Q: The target is a RusA family crossover junction endodeoxyribonuclease from Fusobacterium: MGQGIKQEYLIPFRPPTVNTYWRRSGKNIHLSEKGTAFKRDVKNFMRTQKNKKLSSEPLAVELILNFKGKTKRDIDNYCKGILDSLTGILWEDDSQIIKLNIEKNIGEKEDNFILRVQEV

The starting nanobody, numbered sequentially rather than by an antibody scheme, is: AVQLQASGGGFVQPGGSLRLSCAASGFTSDYYLAGWFRQAPGKEREFVSAIVWSNGITYYADSVKGRFTISRDNSKNTVYLQMNSLRAEDTATYYCAALDTESDDFYEEWYWGQGTQVTVSS

In silico complex, binder last:
């Protein structure tokens, strides 16, 4: 088994899609209202968590998306918002992520996602 | 400078209730996360609950969900922790804490108040 530094968080928010996280206004791209709220909520939640580490190393990341209801959802639409919300908290730059696994569960009790981060 | 003064600790039987108060001063904006940590003897300080000052969003440690309620009174600059269904394992020194959420440094340290003792014993 790998024994590198490993962090795991259950983040109790529904992630936005990439199209709802960003908004284009003329030539400018910025966070939407939903994107701003999500990033703020993730940031505040992470402030309450133990054993956080900002890593500059190569990383393997796992995402487990848990959705209430059975709405059809394209799993890859949720990556960018989640990864952006954690930049500056768990990693300096998304380019550090050399392995990304993502899973989706529907019909769950609550919307949330589980994030696992390990230095490679 | 942010200053925090906690009060309301005491002795209580298991199943009982207590309400902690934390008077805050020195907030430069509404963008603070304010709340409570606790530390039992021989253990590390652990998060209990926090509230976002500007919009009232709350956070709870799993060990206290459903038993503890955090709230705030903007007119008194005070945050409260209502602790119900207390257990022996809730015995600890409780610390009020606040964090400026508009800081550029995510790893900025919390401001800490002095502790108030909560003892849950028969």
């Amino acid at each position: 088994m790998g024994q590198g530094i490993k962090q795991e968080y259950l983040i109790p928010f529904r992630p936005p899609t990439v199209n709802t996280y960003w908004r284009r206004s003329g030539k400018n791209i910025h966070l939407s209202e939903k994107g701003t709220a999500f990033k703020r909520d993730v940031k505040n939640f992470m402030r309450t968590q133990k054993n956080k580490k900002l890593s500059s190393e190569p990383l393997a990341v796992e995402l487990i998306l848990n959705f209430k209801g059975k709405t059809k959802r394209d799993i890859d639409n949720y990556c960018k918002g989640i990864l952006d919300s954690l930049t500056g908290i768990l990693w300096e730059d998304d380019s550090q992520i050399i392995k990304l696994n993502i899973e989706k569960n529907i019909g769950e009790k609550e919307d949330n996602f589980i994030l696992r981060v390990q230095e490679v | 400078a942010v200053q925090l003064q906690a009060s309301g600790g005491g002795f209580v039987q298991p199943g009982g209730s207590l309400r902690l108060s934390c008077a805050a001063s020195g907030f430069t904006s509404d963008y603070y996360l304010a709340g409570w940590f606790r530390q039992a003897p021989g253990k590390e300080r652990e998060f209990v609950s926090a509230i976002v000052w500007s919009n009232g969003i709350t956070y709870y440690a799993d060990s206290v969900k459903g038993r503890f309620t955090i709230s705030r009174d903007n007119s008194k600059n005070t945050v409260y922790l209502q602790m119900n269904s207390l257990r022996a394992e809730d015995t600890a020194t409780y610390y009020c804490a606040a964090l400026d959420t508009e800081s550029d440094d995510f790893y900025e340290e919390w401001y800490w108040g002095q502790g108030t003792q909560v003892t849950v014993s028969s």

A: All structures and binding effects discussed here are computed, not measured.

Q: The first candidate changes L to G at position 33, T to Q at 101, Y to P at 107 and W to E at 110. Binder Y107 touches target K52, L54 and I89; the others meet target R47, W110 only faintly. Is this likely to hurt the interaction?

A: Yes, it is predicted to hurt badly, leaving no reliable binding pose. Glycine and proline probably strip away packing, but no single mutation can be blamed.

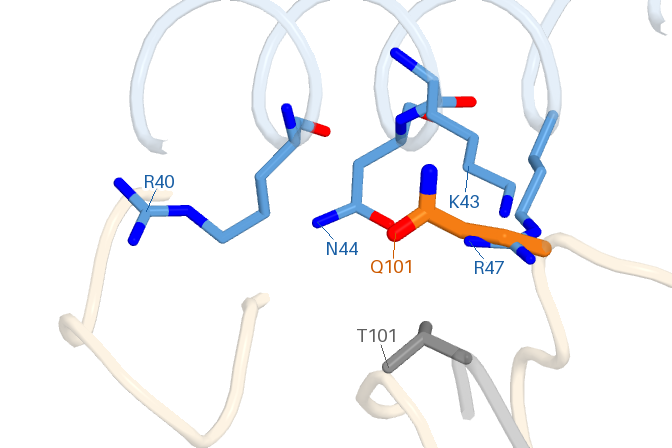
T to Q at position 101, overlaid on the parent pose, with the old side chain gray, the new one orange and target R40, K43, N44 and R47 blue. The close-ups each come from a single predicted structure, whose polar contacts are dashed; the discussion ignores those that don't recur across predictions.

Q: Binder I57 grazes target R40 and D41, while Y59 rests against target N44 and F45. How is binding affected by I to Y at position 57 and Y to V at 59?

A: Negatively, in the prediction. Y57 reaches target F13 and binder V52 picks up target N44, but V59 keeps only target F45. Valine may be too small there.

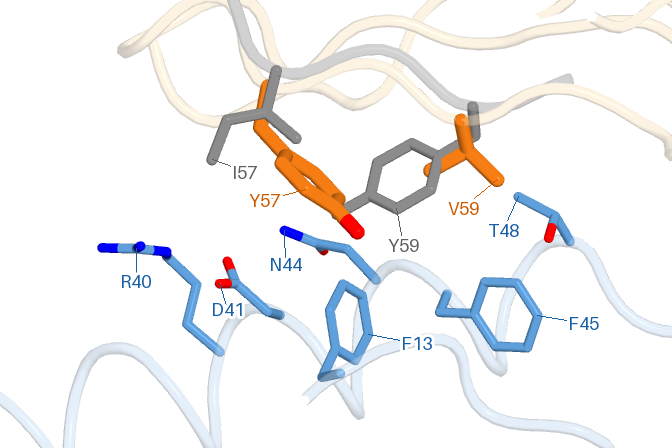
Y to V at position 59 and I to Y at 57, near target F13, N44 and F45.

Q: Binder F106 nestles among target K43, M46, R47, K52 and I89. How does F to M at position 106, with Y to Q at 59, T to E at 101 and Y to I at 107, alter recognition?

A: Predicted recognition worsens sharply, and no convincing complex forms. Removing three aromatic rings together may cost too much packing.

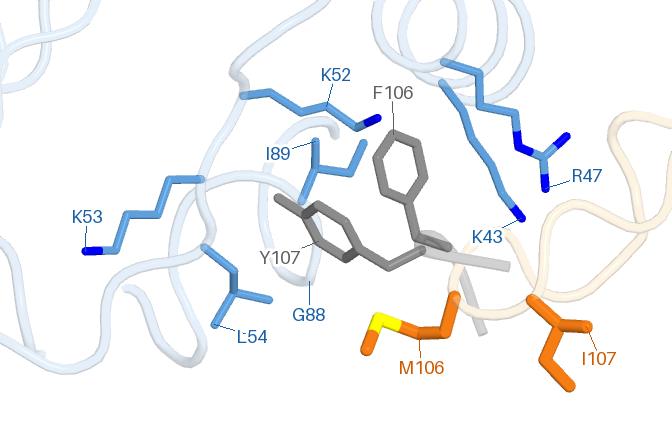
F to M at position 106 and Y to I at 107, near target R47, K52 and L54.

Q: Do F to W at position 106 and W to Y at 110, both beside target R47, compromise recognition?

A: Yes, severely: the model cannot place the binder with confidence. Tryptophan may crowd the site at 106, or the larger ring at 110 may be missed.

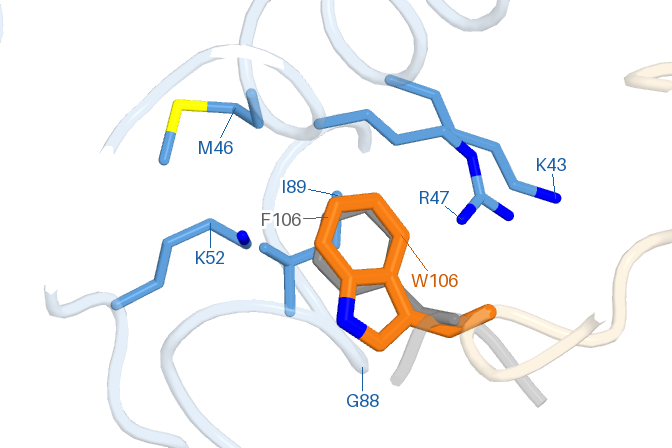
F to W at position 106, near target M46, R47 and I89.

Q: Do Y to F at position 59, against target N44 and F45, and F to M at 106, against target M46 and its neighbours, leave binding unchanged?

A: No, predicted binding goes up, and this becomes the parent sequence. F59 adds target F13, while M106 keeps the old packing and makes a backbone hydrogen bond to target K52. Binder L33 gains target N44, binder S103 bonds to target R47, and binder D104 forms a salt bridge with target K43. Dropping the hydroxyl may suit the target's phenylalanines, though either mutation could be responsible.

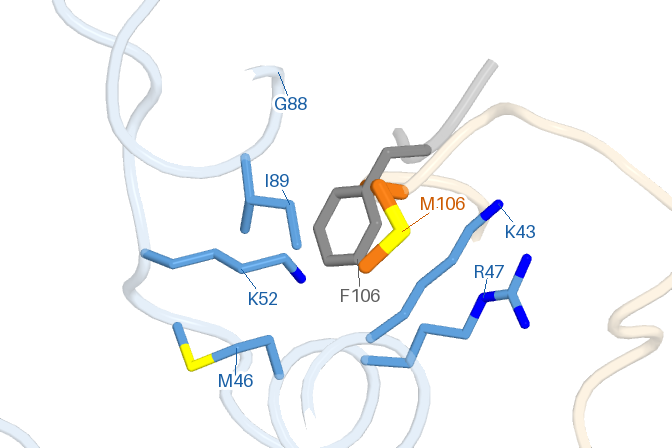
F to M at position 106, near target K43, M46 and K52.

Q: Binder W110 now lies on target T48 and bonds to the backbone of target R47. Would W to Q at position 110, with F to Q at 59, tighten or loosen the grip?

A: Loosen it greatly, by prediction, with no dependable pose. Glutamine probably cannot replace these broad ring surfaces.

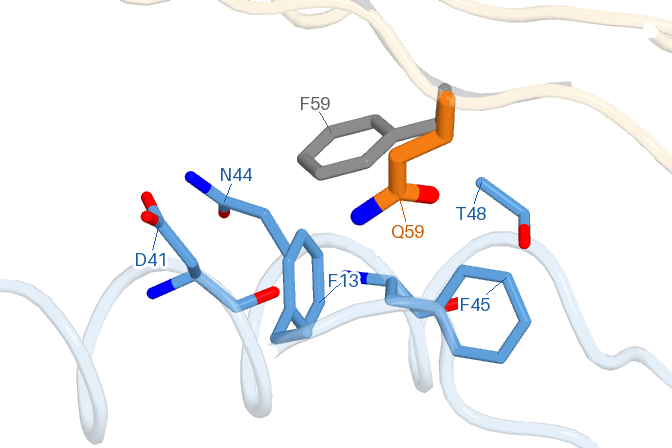
F to Q at position 59, overlaid on the parent pose, near target F13, N44 and F45.

Q: Next come V to Q at position 52, F to L at 59, T to Q at 101 and M to Y at 106. V52 skims target N44, and T101's backbone bonds to target R47. Are these likely to hurt?

A: Yes, a large loss is expected, and the binder's placement becomes uncertain. Losing the ring at 59 or burying a hydroxyl at 106 could contribute.

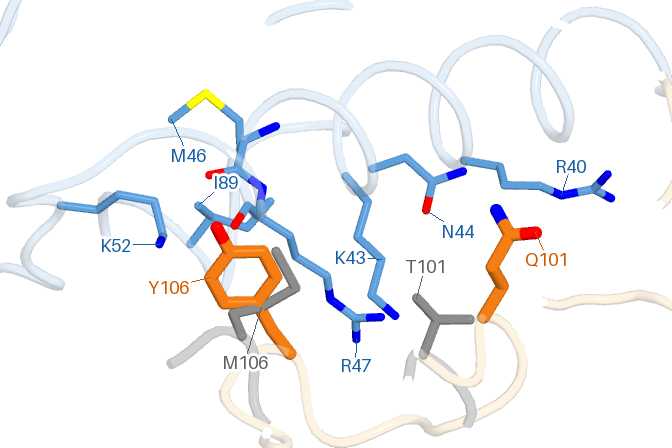
M to Y at position 106 and T to Q at 101, near target K43, M46 and R47.

Q: Binder L33 contacts target N44 and R47, A50 brushes target T48, and Y107 lines the target's K52 to L54 loop. How is binding affected by L to H at position 33, A to S at 50, I to L at 57 and Y to E at 107?

A: Very negatively, with no trustworthy complex predicted. Despite the nearby target lysines, glutamate may be a poor substitute for a ring lying along them.

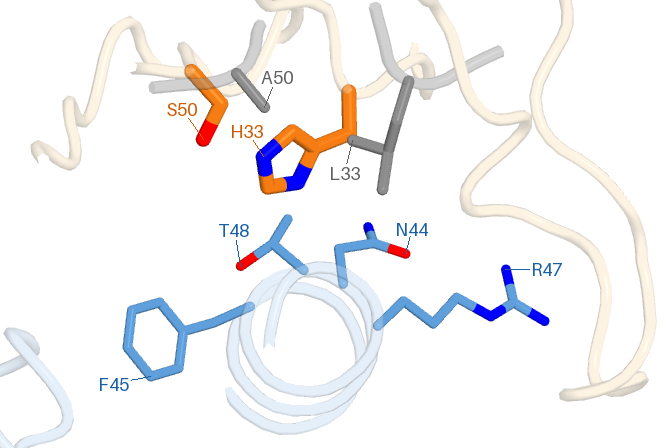
L to H at position 33 and A to S at 50, near target N44, R47 and T48.

Q: How do V to P at position 52, at the edge of target N44, and Y to W at 107, where tyrosine bonds to the backbone of target L54 and I89, alter recognition?

A: Modelled recognition improves, and both mutations enter the parent sequence. W107 loses those bonds but stays against target K52 and L54, while P52 remains peripheral. Binder E44 gains a salt bridge to target K50, and binder I57 settles on target F13 and D41, although some contacts with target R47 disappear. A broader ring or a stiffer CDR2 loop might explain the gain.

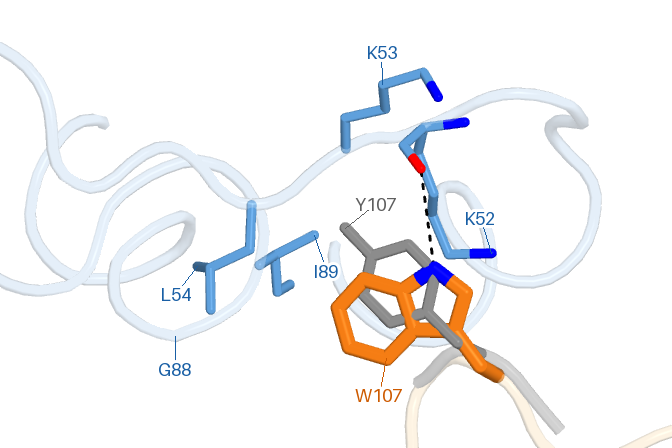
Y to W at position 107, near target K52, L54 and I89.

Q: Binder D105 hardly reaches target R47, and M106 bonds to target K52. Do D to T at position 105 and M to F at 106 compromise recognition?

A: No, predicted recognition is about the same, so the parent sequence stays. F106 keeps the packing without that bond, and a backbone bond to target R47 shifts from binder S103 to T105. Gains and losses may cancel.

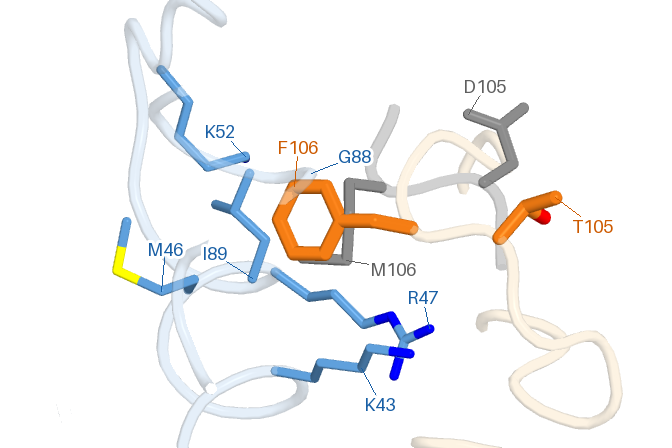
M to F at position 106 and D to T at 105, near target M46, R47 and K52.

Q: Binder G56 and I57 sit by target D41, S103 bonds to target R47, and D104 pairs with target K43. Do G to D at position 56, I to W at 57, S to D at 103 and D to S at 104 leave binding unchanged?

A: No, computed binding falls steeply, and no credible pose remains. An acid near target D41 may be repelled, and serine cannot keep the salt bridge.

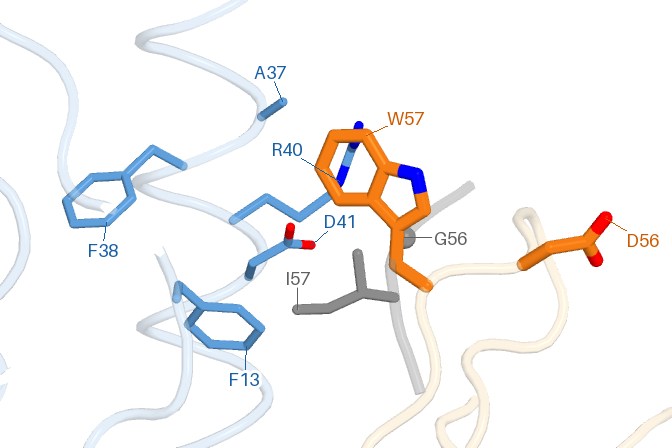
I to W at position 57 and G to D at 56, near target F13, R40 and D41.

Q: Binder F59 covers target F13, D41, N44 and F45, while L99, W107 and W110 meet target R47, the K52 loop and T48 respectively. Would F to Y at position 59, L to V at 99, W to Y at 107 and W to F at 110 tighten or loosen the grip?

A: Loosen it, the prediction says. Both tyrosines add hydrogen bonds, but V99 nearly loses target R47 and binder M106 leaves target K52. The lost packing may outweigh the new bonds.

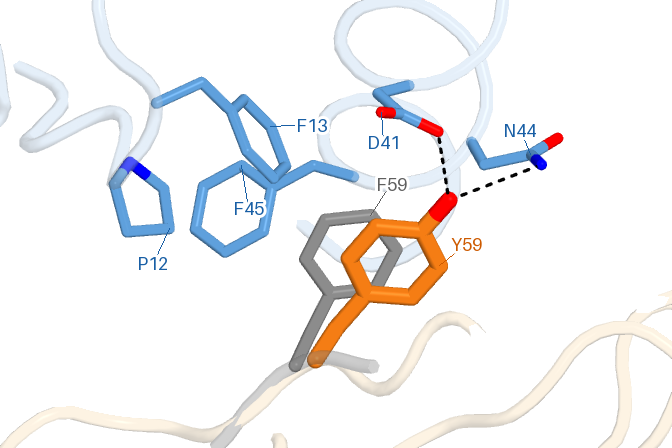
F to Y at position 59, near target F13, D41 and N44.

Q: Consider W to L at position 53, I to N at 57, S to G at 103 and D to T at 105. W53 has no lasting contact, I57 touches target F13 and D41, and the other two border target R47. Is this likely to hurt?

A: No, it is predicted to help, and all four join the parent sequence. N57 hydrogen-bonds to target D41 through backbone and side chain, and T105 bonds to target R47. G103 loses its bond, L53 stays clear, and binder D104's salt bridge goes, while binder N55 gains target R40 and binder F37 and F59 gain target T48. Small, neutral polar groups plausibly suit these charged partners.

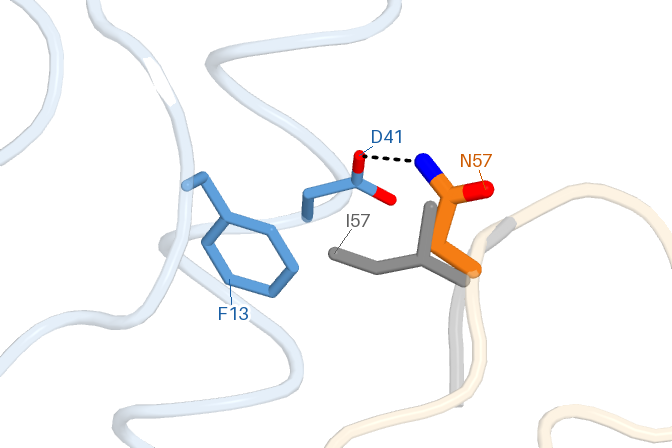
I to N at position 57, near target F13 and D41.

Q: Binder N57 holds target D41, G103 skirts target R47, W107 lines the target's K52 loop, and W110 covers target R47 and T48. How is binding affected by N to Y at position 57, G to M at 103, W to Y at 107 and W to E at 110?

A: Very negatively in the model, which finds no reliable arrangement. Losing the asparagine's bonds and W110's packing is a plausible cause.

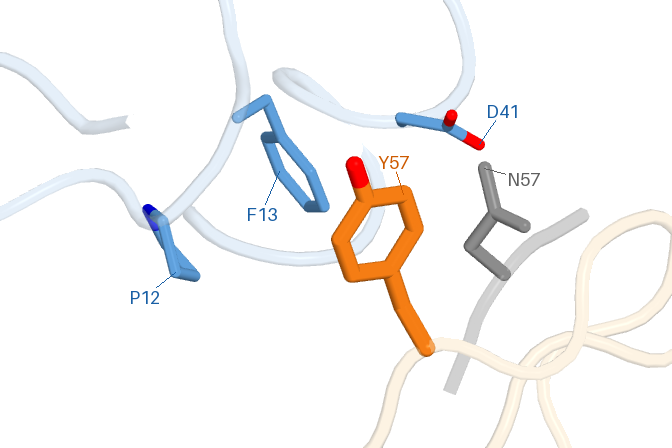
N to Y at position 57, near target P12, F13 and D41.

Q: Binder P52 grazes target N44, and N55 leans on target R40. How do P to T at position 52, N to D at 55, G to D at 103 and W to A at 110 alter recognition?

A: Predicted recognition worsens greatly, leaving the pose unresolved. Acids near the target's arginines apparently cannot make up for what is removed, perhaps chiefly the ring at 110.

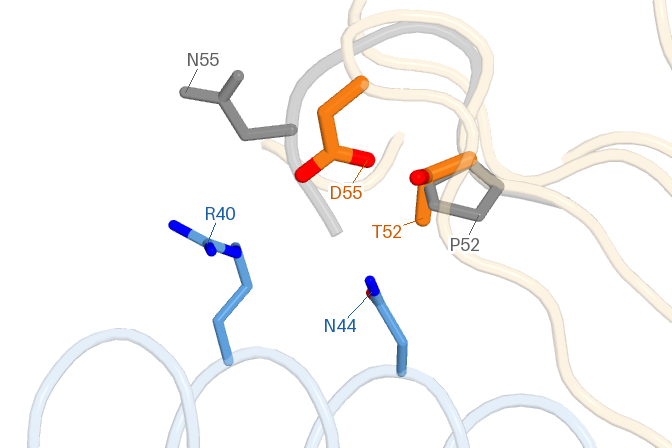
N to D at position 55 and P to T at 52, overlaid on the parent pose, near target R40 and N44.

Q: Do N to R at position 57, F to Y at 59, D to G at 104 and M to F at 106 compromise recognition? D104 now lacks a steady partner, while the others sit on target D41, F45 and M46 respectively.

A: Yes, heavily, according to the prediction. R57 forms a salt bridge with target D41 and F106 packs as methionine does, but Y59 loses target F13 and T48, and contacts with target R40 and L10 lapse. Bulkier CDR2 residues may shift the binder.

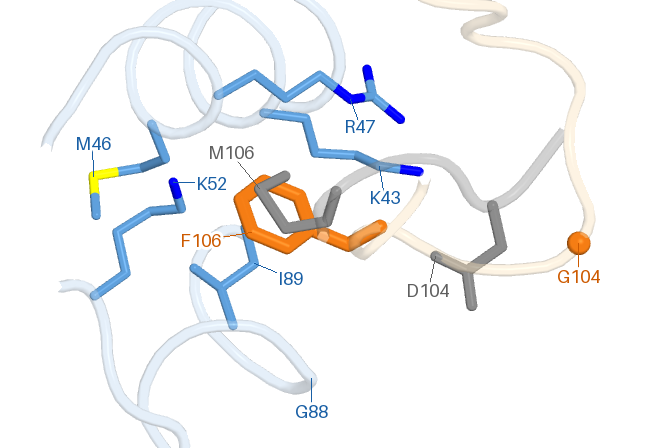
M to F at position 106 and D to G at 104, near target K43, M46 and R47.

Q: Binder F59 contacts target F13, N44, F45 and T48, and T101 rests on target R47. Do F to Y at position 59 and T to I at 101 leave binding unchanged?

A: No, predicted binding goes down. I101 keeps its contact, but Y59 trades target F13 and T48 for hydrogen bonds to target D41 and N44, and binder N57 loses its backbone bond. The hydroxyl may disturb that neighbour's hold on the target.

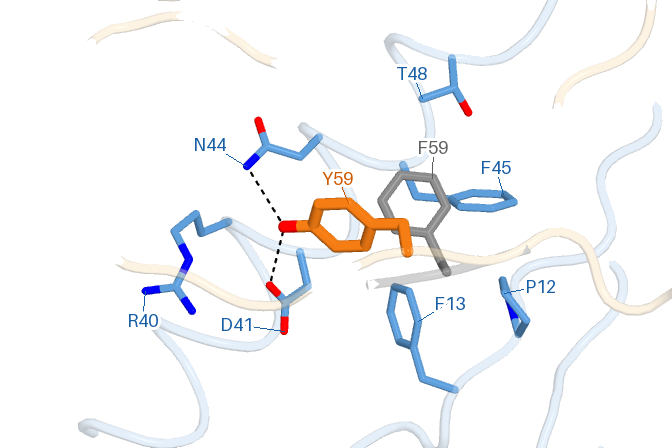
F to Y at position 59, near target F13, D41, N44 and T48.

Q: Which sequence comes out best overall?

A: The current parent sequence, predicted to be far better than the start. It carries P52, L53, N57, F59, G103, T105, M106 and W107: AVQLQASGGGFVQPGGSLRLSCAASGFTSDYYLAGWFRQAPGKEREFVSAIPLSNGNTFYADSVKGRFTISRDNSKNTVYLQMNSLRAEDTATYYCAALDTEGDTMWEEWYWGQGTQVTVSS

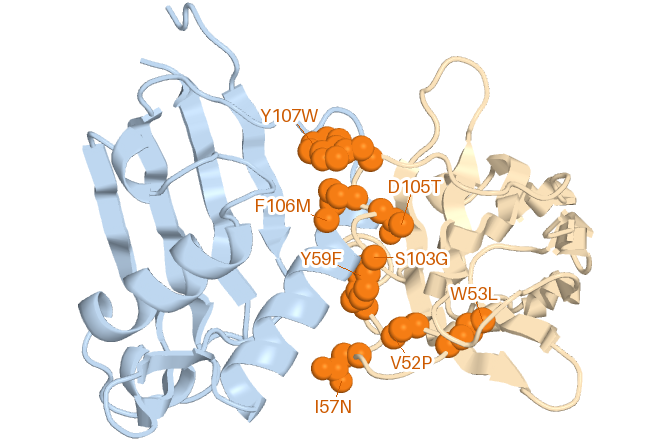
The whole final complex, with the target pale blue, the binder pale orange and side chains that differ from the start as orange spheres.

Q: What does this target want from a binder?

A: The predictions favor hydrophobic packing along the target's R40 to T48 helix and the following loop, though mutations always come in groups, so individual preferences are inferred. They favor phenylalanine at binder position 59 against target F13 and F45, methionine or phenylalanine at 106 by target M46 and I89, a large aromatic at 107 along target K52 to L54, and tryptophan at 110 over target R47 and T48.

Around that core, they favor compact polar partners, with binder N57 for target D41 and binder T105 for target R47. Binder L33, L99 and T101 also enclose that arginine, and framework E44 and K65 pair with target K50 and E110.

The predictions argue against replacing binder W110, removing the ring at 59 or 107, or putting tryptophan or tyrosine at 57 or 106. Extra polar bonds are no guarantee either: candidates that restore tyrosine at 59 gain hydrogen bonds there, yet all are predicted to bind less well.